The nanobody covers a surface of a GCN5 family acetyltransferase from Methylophilaceae that comprises an N-terminal strand, the end of a helix, a neighbouring strand and loop, and the C-terminal tail. All structures and effects on binding described here are computed, and none has been measured in a laboratory.

Target sequence: MLIQRLAQASDVPVLCALVNAAYRGETSRAGWTTEADLLTGVRTSERTIQALLARDDACILIGEDASGVMAASVCLEQHPEETGTVKLGMIAVSPLLQNRGYGKAMILAAEKLAVSQWAAQRAQMMVISLREELIAFYRRLGYQPTGETLPFPHQPDMWQPQVENMQLITLQKSLSSPFAT

Starting nanobody: QVQLQESGGGLVQAGGSLRLSCAASGRTDSINVMGWFRQAPGKEREFVATIARRVGYTYYTDSVKGRFTISRDNAKNTVYLQMNSLKPDDTAVYYCAAVSQQVSPESVGDPEIYWGQGTQVTVSS

Co-folded model of the target and the binder:
């Protein structure tokens, strides 16, 4: 059970630590990530988070547990070119609070927020193609591959011997109307 | 608490135009999405148009695209529906709707939907 609120400037140090700790947890579980592999919005700096908070077309949703501990976060950004699409990024759950359904809860909350605040029609996210268990998780939430892929930037040779390329794939979900009964 | 007041309905001949207004009052700082729905006799209420007030994005049902325009005046907490090239099939009661949600660094509340009382639009042939 998470209590939700928007991030503000005073949250930046704790939020940065949360996102980067979640990166460390993903790296340990995934077994093949490098520091470059998590640049899709889950590895960040305080400067990057401050820049997001200054934008009118983005926000960061925070989930706190009953004790007031920051347990999870999701960044919402309006797509710069595709009207009605929200991009979800920096999706993090505290490594200490795993297996409590917080990831699902935060994704659904972010979808609802994008709908009620921006009348968003679609949600998108980018996932590293090798993260099959994470892709399966998002598919269970209703996300589907769009067919769009991007090569993994700048360090293709840092990568697992069994795979020639890591790619970023786009997953998308159609969102319900803000006025649905 | 939010109240919505529609105006601008009436009788018009096919091919004519009307402009509906919806003024929001009460706790309007929590309203970010507004829209218009309509209900023809014997039919279910259907979506017409939506506007996201801050970003200005607009969305329309296919049957009104190119003929209807939703717009906003955020200083007056008002949205408008300009209806051009009206057809008899546009005859309906038109309802304004708003989504209110308290969103802050302290909490994110549940969204609530508010509806106006409706305004009759009749398009004669």
């Amino acid at each position: 059970m998470l209590i939700q609120r928007l991030a503000q400037a005073s949250d930046v140090p704790v939020l940065c630590a949360l996102v980067n700790a979640a990166y460390r947890g993903e790296t340990s579980r995934a077994g093949w990530t490098t520091e470059a592999d998590l640049l899709t919005g889950v590895r960040t700096s305080e400067r990057t988070i401050q820049a997001l908070l200054a934008r009118d077309d983005a926000c960061i949703l925070i989930g706190e547990d009953a004790s007031g501990v920051m347990a999870a976060s999701v960044c919402l950004e309006q797509h710069p070119e595709e009207t009605g699409t929200v991009k979800l990024g920096m999706i993090a759950v505290s490594p200490l609070l795993q297996n409590r359904g917080y990831g699902k809860a935060m994704i659904l909350a972010a979808e609802k927020l994008a709908v009620s605040q921006w009348a968003a029609q679609r949600a998108q996210m980018m996932v590293i193609s090798l993260r099959e268990e994470l892709i399966a998780f998002y598919r269970r939430l209703g996300y589907q591959p769009t067919g769009e892929t991007l090569p993994f930037p700048h360090q293709p040779d840092m990568w697992q011997p069994q795979v020639e390329n890591m790619q970023l794939i786009t997953l998308q979900k159609s969102l319900s109307s803000p006025f649905a009964t | 608490q939010v109240q919505l007041q529609e105006s601008g309905g009436g009788l018009v001949q096919a091919g004519g135009s009307l402009r509906l207004s919806c003024a929001a009052s009460g706790r309007t700082d929590s309203i970010n999405v507004m829209g218009w729905f309509r209900q023809a006799p014997g039919k279910e209420r259907e979506f017409v148009a939506t506007i996201a007030r801050r970003v200005g994005y607009t969305y329309y049902t296919d049957s009104v695209k190119g003929r209807f325009t939703i717009s906003r005046d955020n200083a007056k907490n008002t949205v408008y529906l300009q209806m051009n090239s009206l057809k008899p099939d546009d005859t309906a009661v038109y309802y304004c709707a708003a989504v209110s949600q308290q969103v802050s660094p302290e909490s994110v509340g549940d969204p609530e939907i508010y509806w106006g009382q409706g305004t009759q639009v009749t398009v004669s042939s």

Numbering is sequential along each chain and follows no antibody scheme. Each variant is made from the best design so far, the parent, and compared with it. Every edit is in the binder.

## Variant 1: positions 106 and 111

E106->D and P111->L alter CDR3, where E106 grazes target R5 and P111 rests against target K112. The modelled interface deteriorates. D106 remains peripheral, L111 meets target P178 instead, and binder Q101 loses its hydrogen bond to target Q117. Replacing the rigid proline may shift the loop, though neither edit is isolated.

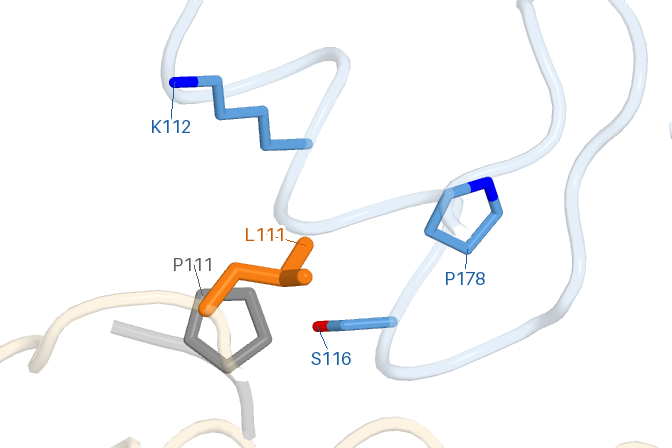
P111->L near target K112, S116 and P178, with the old side chain gray, the new one orange and target residues blue. Each close-up shows one of several predicted models, with close polar atoms joined by dashes; the text goes by what most predictions agree on, which may be fewer bonds.

## Variant 2: positions 57 and 59

Y57->F and Y59->D replace two CDR2 tyrosines. Y57 hydrogen-bonds to target Q78 and touches T83, while Y59 lies against target G84, A119 and Q121. Predicted binding is greatly reduced, and the binder cannot be placed reliably. Phenylalanine lacks the hydrogen-bonding hydroxyl and aspartate exchanges a ring for a charge, so either could be responsible.

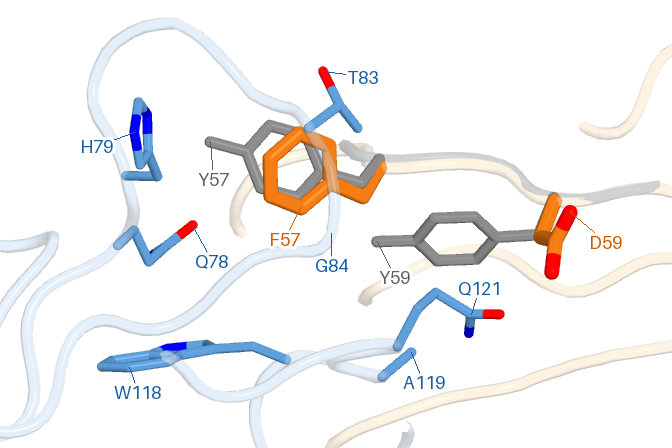
Y57->F and Y59->D, laid onto the parent's pose, near target Q78, G84 and Q121.

## Variant 3: positions 57 and 59 again

Y57->H and Y59->V change the same tyrosines, which span the target from Q78 to Q121. The variant is far inferior by the score. H57 touches target T83 and G84 and bonds to the A119 backbone but abandons Q78, while V59 reaches only Q121. The new bond apparently does not offset these losses.

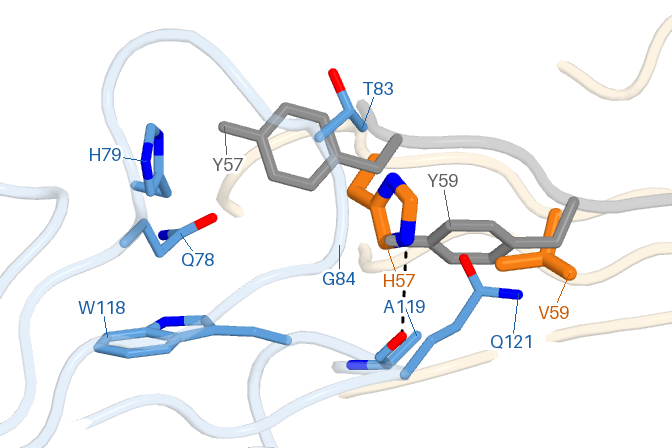
Y57->H and Y59->V near target Q78, T83, A119 and Q121.

## Variant 4: position 57

Y57->N alone replaces the ring that meets target Q78 and T83. The modelled interface deteriorates sharply, leaving the binding geometry uncertain. In this parent's loop, the shorter side chain presumably cannot take over the tyrosine's contacts.

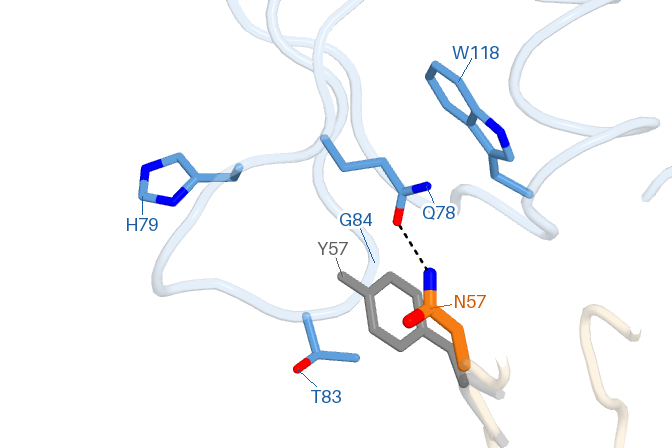
Y57->N near target Q78, T83 and G84.

## Variant 5: positions 55 and 98

V55->Y enlarges a CDR2 residue touching target Q78, and A98->F enlarges a CDR3 residue at the fringe of target F179. Predicted binding is much reduced, and no dependable arrangement emerges. Either ring might crowd the interface or disturb the binder's own loops.

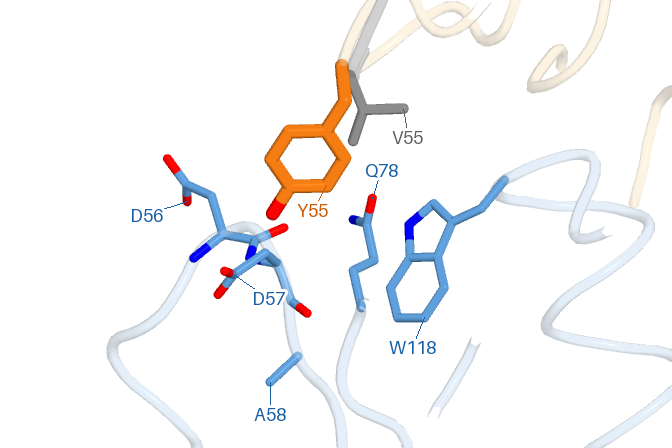
V55->Y, laid onto the parent's pose, near target D57, Q78 and W118.

## Variant 6: positions 33 and 108

V33->H changes a CDR1 residue nestled among target S116, Q117, A119 and F179. V108->H changes a CDR3 residue that touches target Q4 and R5 and shares a backbone hydrogen bond with Q4. By the score the variant is far inferior, and its placement is unresolved. A larger, polar ring probably fits poorly in at least one of these sites.

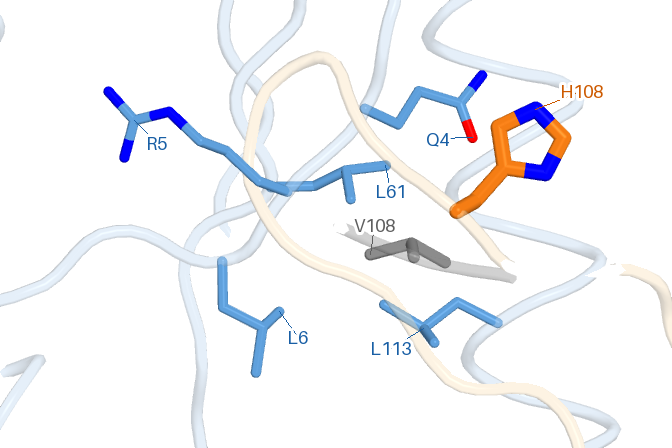
V108->H, laid onto the parent's pose, near target Q4, R5 and L61.

## Variant 7: position 107

S107->R changes a CDR3 residue that only brushes target Q4 and R5. The modelled interface improves, and this variant becomes the parent. R107 merely skims target I3, Q4 and R5, but binder V108 gains contact with target L61. The benefit may be indirect, through better seating of the loop along the strand.

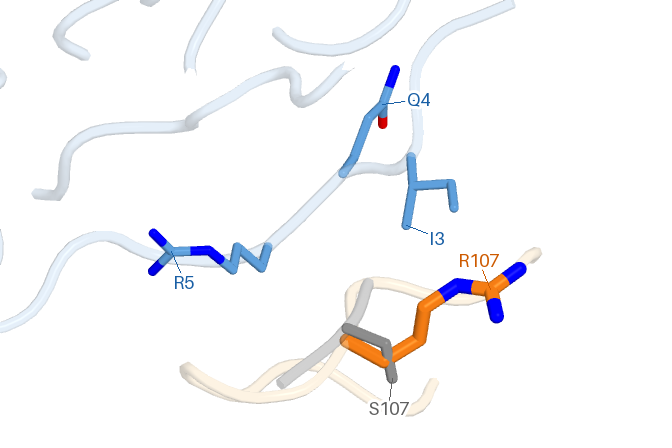
S107->R beside target I3, Q4 and R5.

## Variant 8: positions 33 and 50

V33->P replaces the valine lying between the target's helix end and F179, and T50->S shortens a CDR2 residue just within reach of F179. Predicted binding is substantially reduced. S50 now rests on F179, but P33 keeps only S116 and F179, and the hydrogen bonds to target Q117 are rearranged. Proline may distort CDR1, although its effect is not isolated.

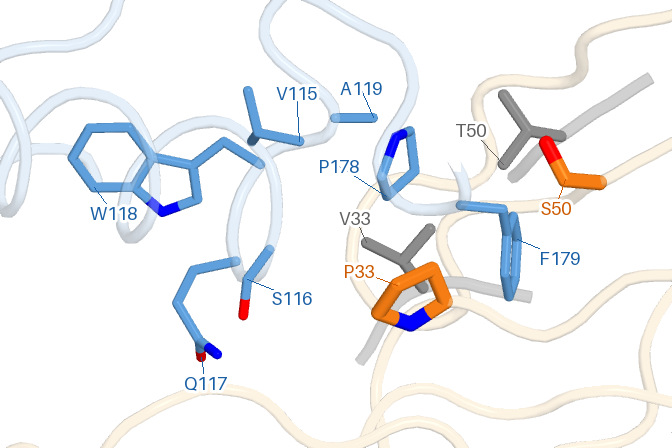
V33->P and T50->S near target S116, Q117 and F179.

## Variant 9: positions 35 and 113

G35->I in CDR1 and I113->W in CDR3 add bulk around target F179, which the glycine grazes and the isoleucine presses against. The result is inferior by the score. I35 finds no lasting partner, W113 moves to target P178, and binder V33 and A97 lose F179. The added volume plausibly displaces the target's phenylalanine from its hydrophobic pocket.

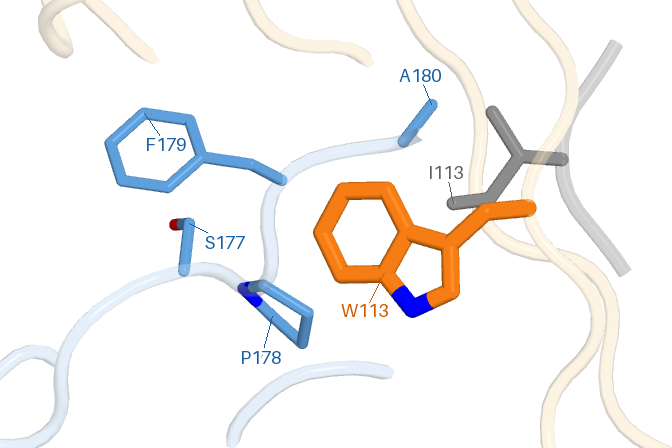
I113->W near target P178 and F179.

## Variant 10: positions 97 and 105

A97->L and P105->V change CDR3 residues in contact with target F179 and Q8, respectively. Predicted binding is essentially unchanged, so the parent stays. Both new residues keep those partners, which may explain the tolerance, even though binder V33 loses F179 and Q101 loses its bond to target Q117.

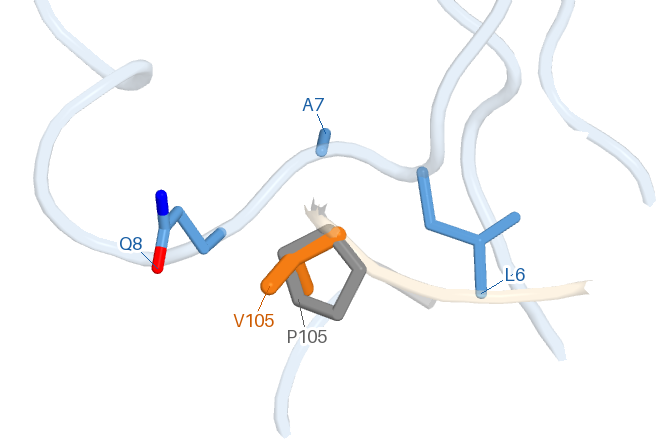
P105->V near target L6, A7 and Q8.

## Variant 11: position 54

R54->Q removes a charge from a CDR2 residue with no persistent partner on the target. The modelled interface holds about level, and the edit is not kept. Q54 is equally unengaged, suggesting that this side chain contributes little.

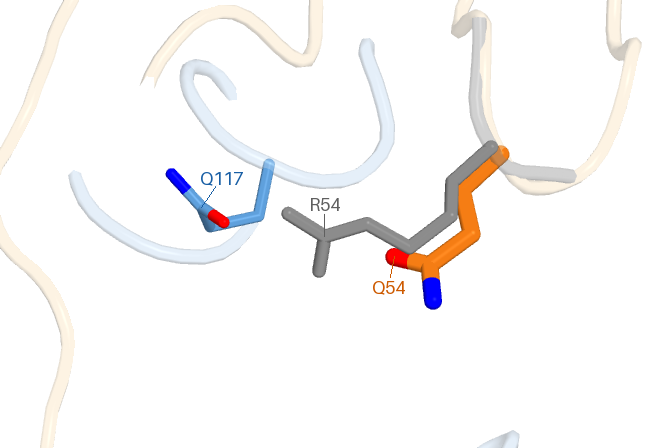
R54->Q with target Q117.

## Variant 12: positions 34 and 103

M34->F alters a CDR1 residue marginally touching target F179, and V103->A trims a CDR3 residue lying against target L6, L113 and Q117. The variant is superior by the score, and both edits are carried forward. F34 remains marginal, A103 only grazes the valine's partners, and binder Q101 trades its hydrogen bond to target S116 for simple contact. These contacts explain neither the gain nor which edit supplies it.

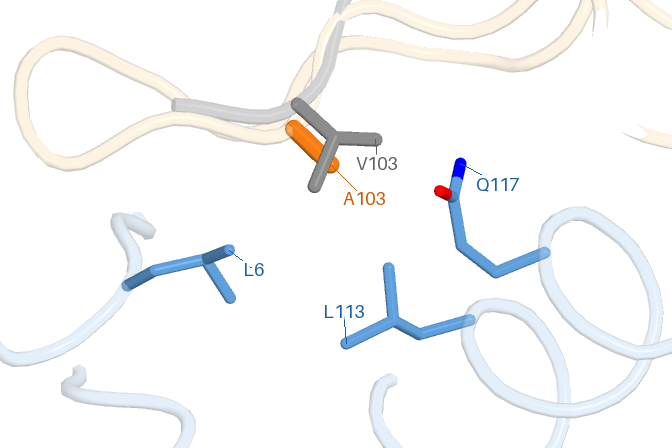
V103->A near target L6, L113 and Q117.

## Variant 13: position 104

S104->Y changes a CDR3 residue whose backbone hydrogen-bonds to that of target L6. Predicted binding is reduced. Y104 loses this pairing, binder N32 loses its bond to target Q117, and binder V33 slips from target S116 and P178. The bulky ring probably pulls the loop off the strand, showing how a backbone contact can depend on the side chain.

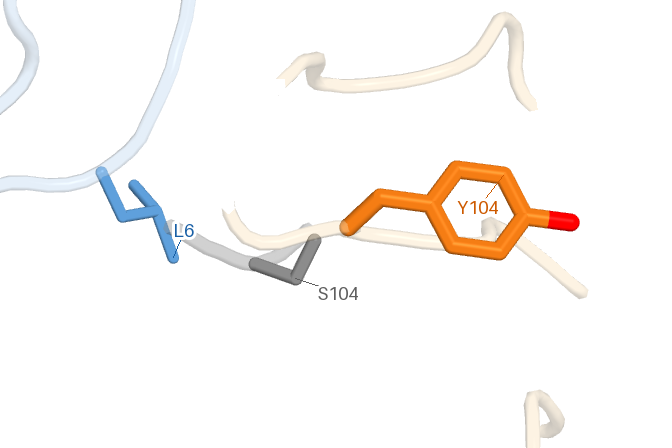
S104->Y beside target L6.

## Variant 14: positions 56 and 57

G56->P replaces a CDR2 glycine that makes no regular contact, and Y57->N replaces the tyrosine engaging target Q78 and T83. The modelled interface improves, and both edits pass into the parent. P56 lightly touches Q78 and T83, while N57 hydrogen-bonds to Q78 and to the backbone of target G84 and W118. Binder V55 also reaches target D57.

Y57->N alone fared far worse in variant 4, so context matters. Proline may stiffen the loop and aim the asparagine's amide at its partners, although the parent has also changed in the meantime.

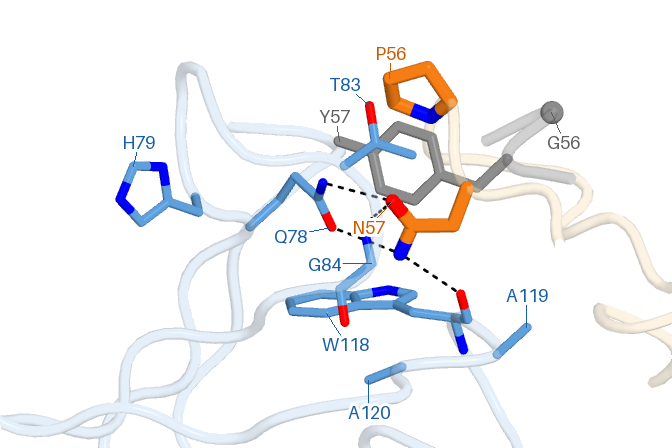
G56->P and Y57->N near target Q78, G84 and W118.

## Variant 15: position 105

P105->H replaces the CDR3 proline resting against target Q8. Predicted binding is about the same, and the parent is retained. H105 keeps the Q8 contact, as valine did, so this position appears permissive.

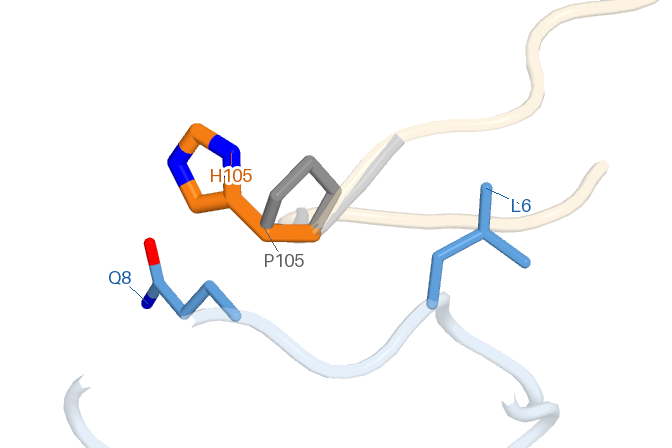
P105->H near target L6 and Q8.

## The resulting design

Variant 14 is the best overall, carrying M34->F, G56->P, Y57->N, V103->A and S107->R. It is far superior to the starting design by the score, and its interface is predicted with confidence.

Final nanobody: QVQLQESGGGLVQAGGSLRLSCAASGRTDSINVFGWFRQAPGKEREFVATIARRVPNTYYTDSVKGRFTISRDNAKNTVYLQMNSLKPDDTAVYYCAAVSQQASPERVGDPEIYWGQGTQVTVSS

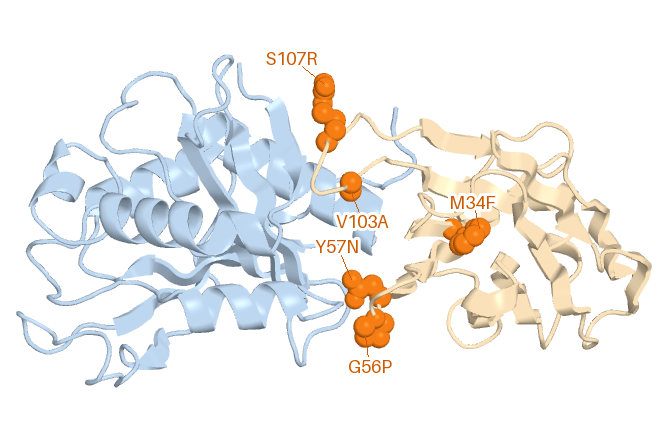
The final complex, with the target pale blue, the binder pale orange and side chains that differ from the start as orange spheres.

The predictions favor a hydrophobic pocket for target F179, formed by binder V33, F37, A97, V99 and I113, with the amides of binder N32 and Q101 bonding to the helix end at target S116 and Q117. In CDR3, they favor a small residue at 104 and valine at 108, whose backbones pair with target L6 and Q4, together with arginine at 107. In CDR2, they favor a hydrogen bond from position 57 to target Q78, best supplied by asparagine following P56, with V55 and Y59 retained on either side.

Binder positions 54 and 105 appear tolerant. The changes to avoid are tyrosine at 104 and asparagine at 57 without a supporting context. On the weaker evidence of paired edits, the predictions also disfavor histidine or proline at 33, histidine at 108, leucine at 111, loss of Y59, and added bulk at 35, 55, 98 or 113.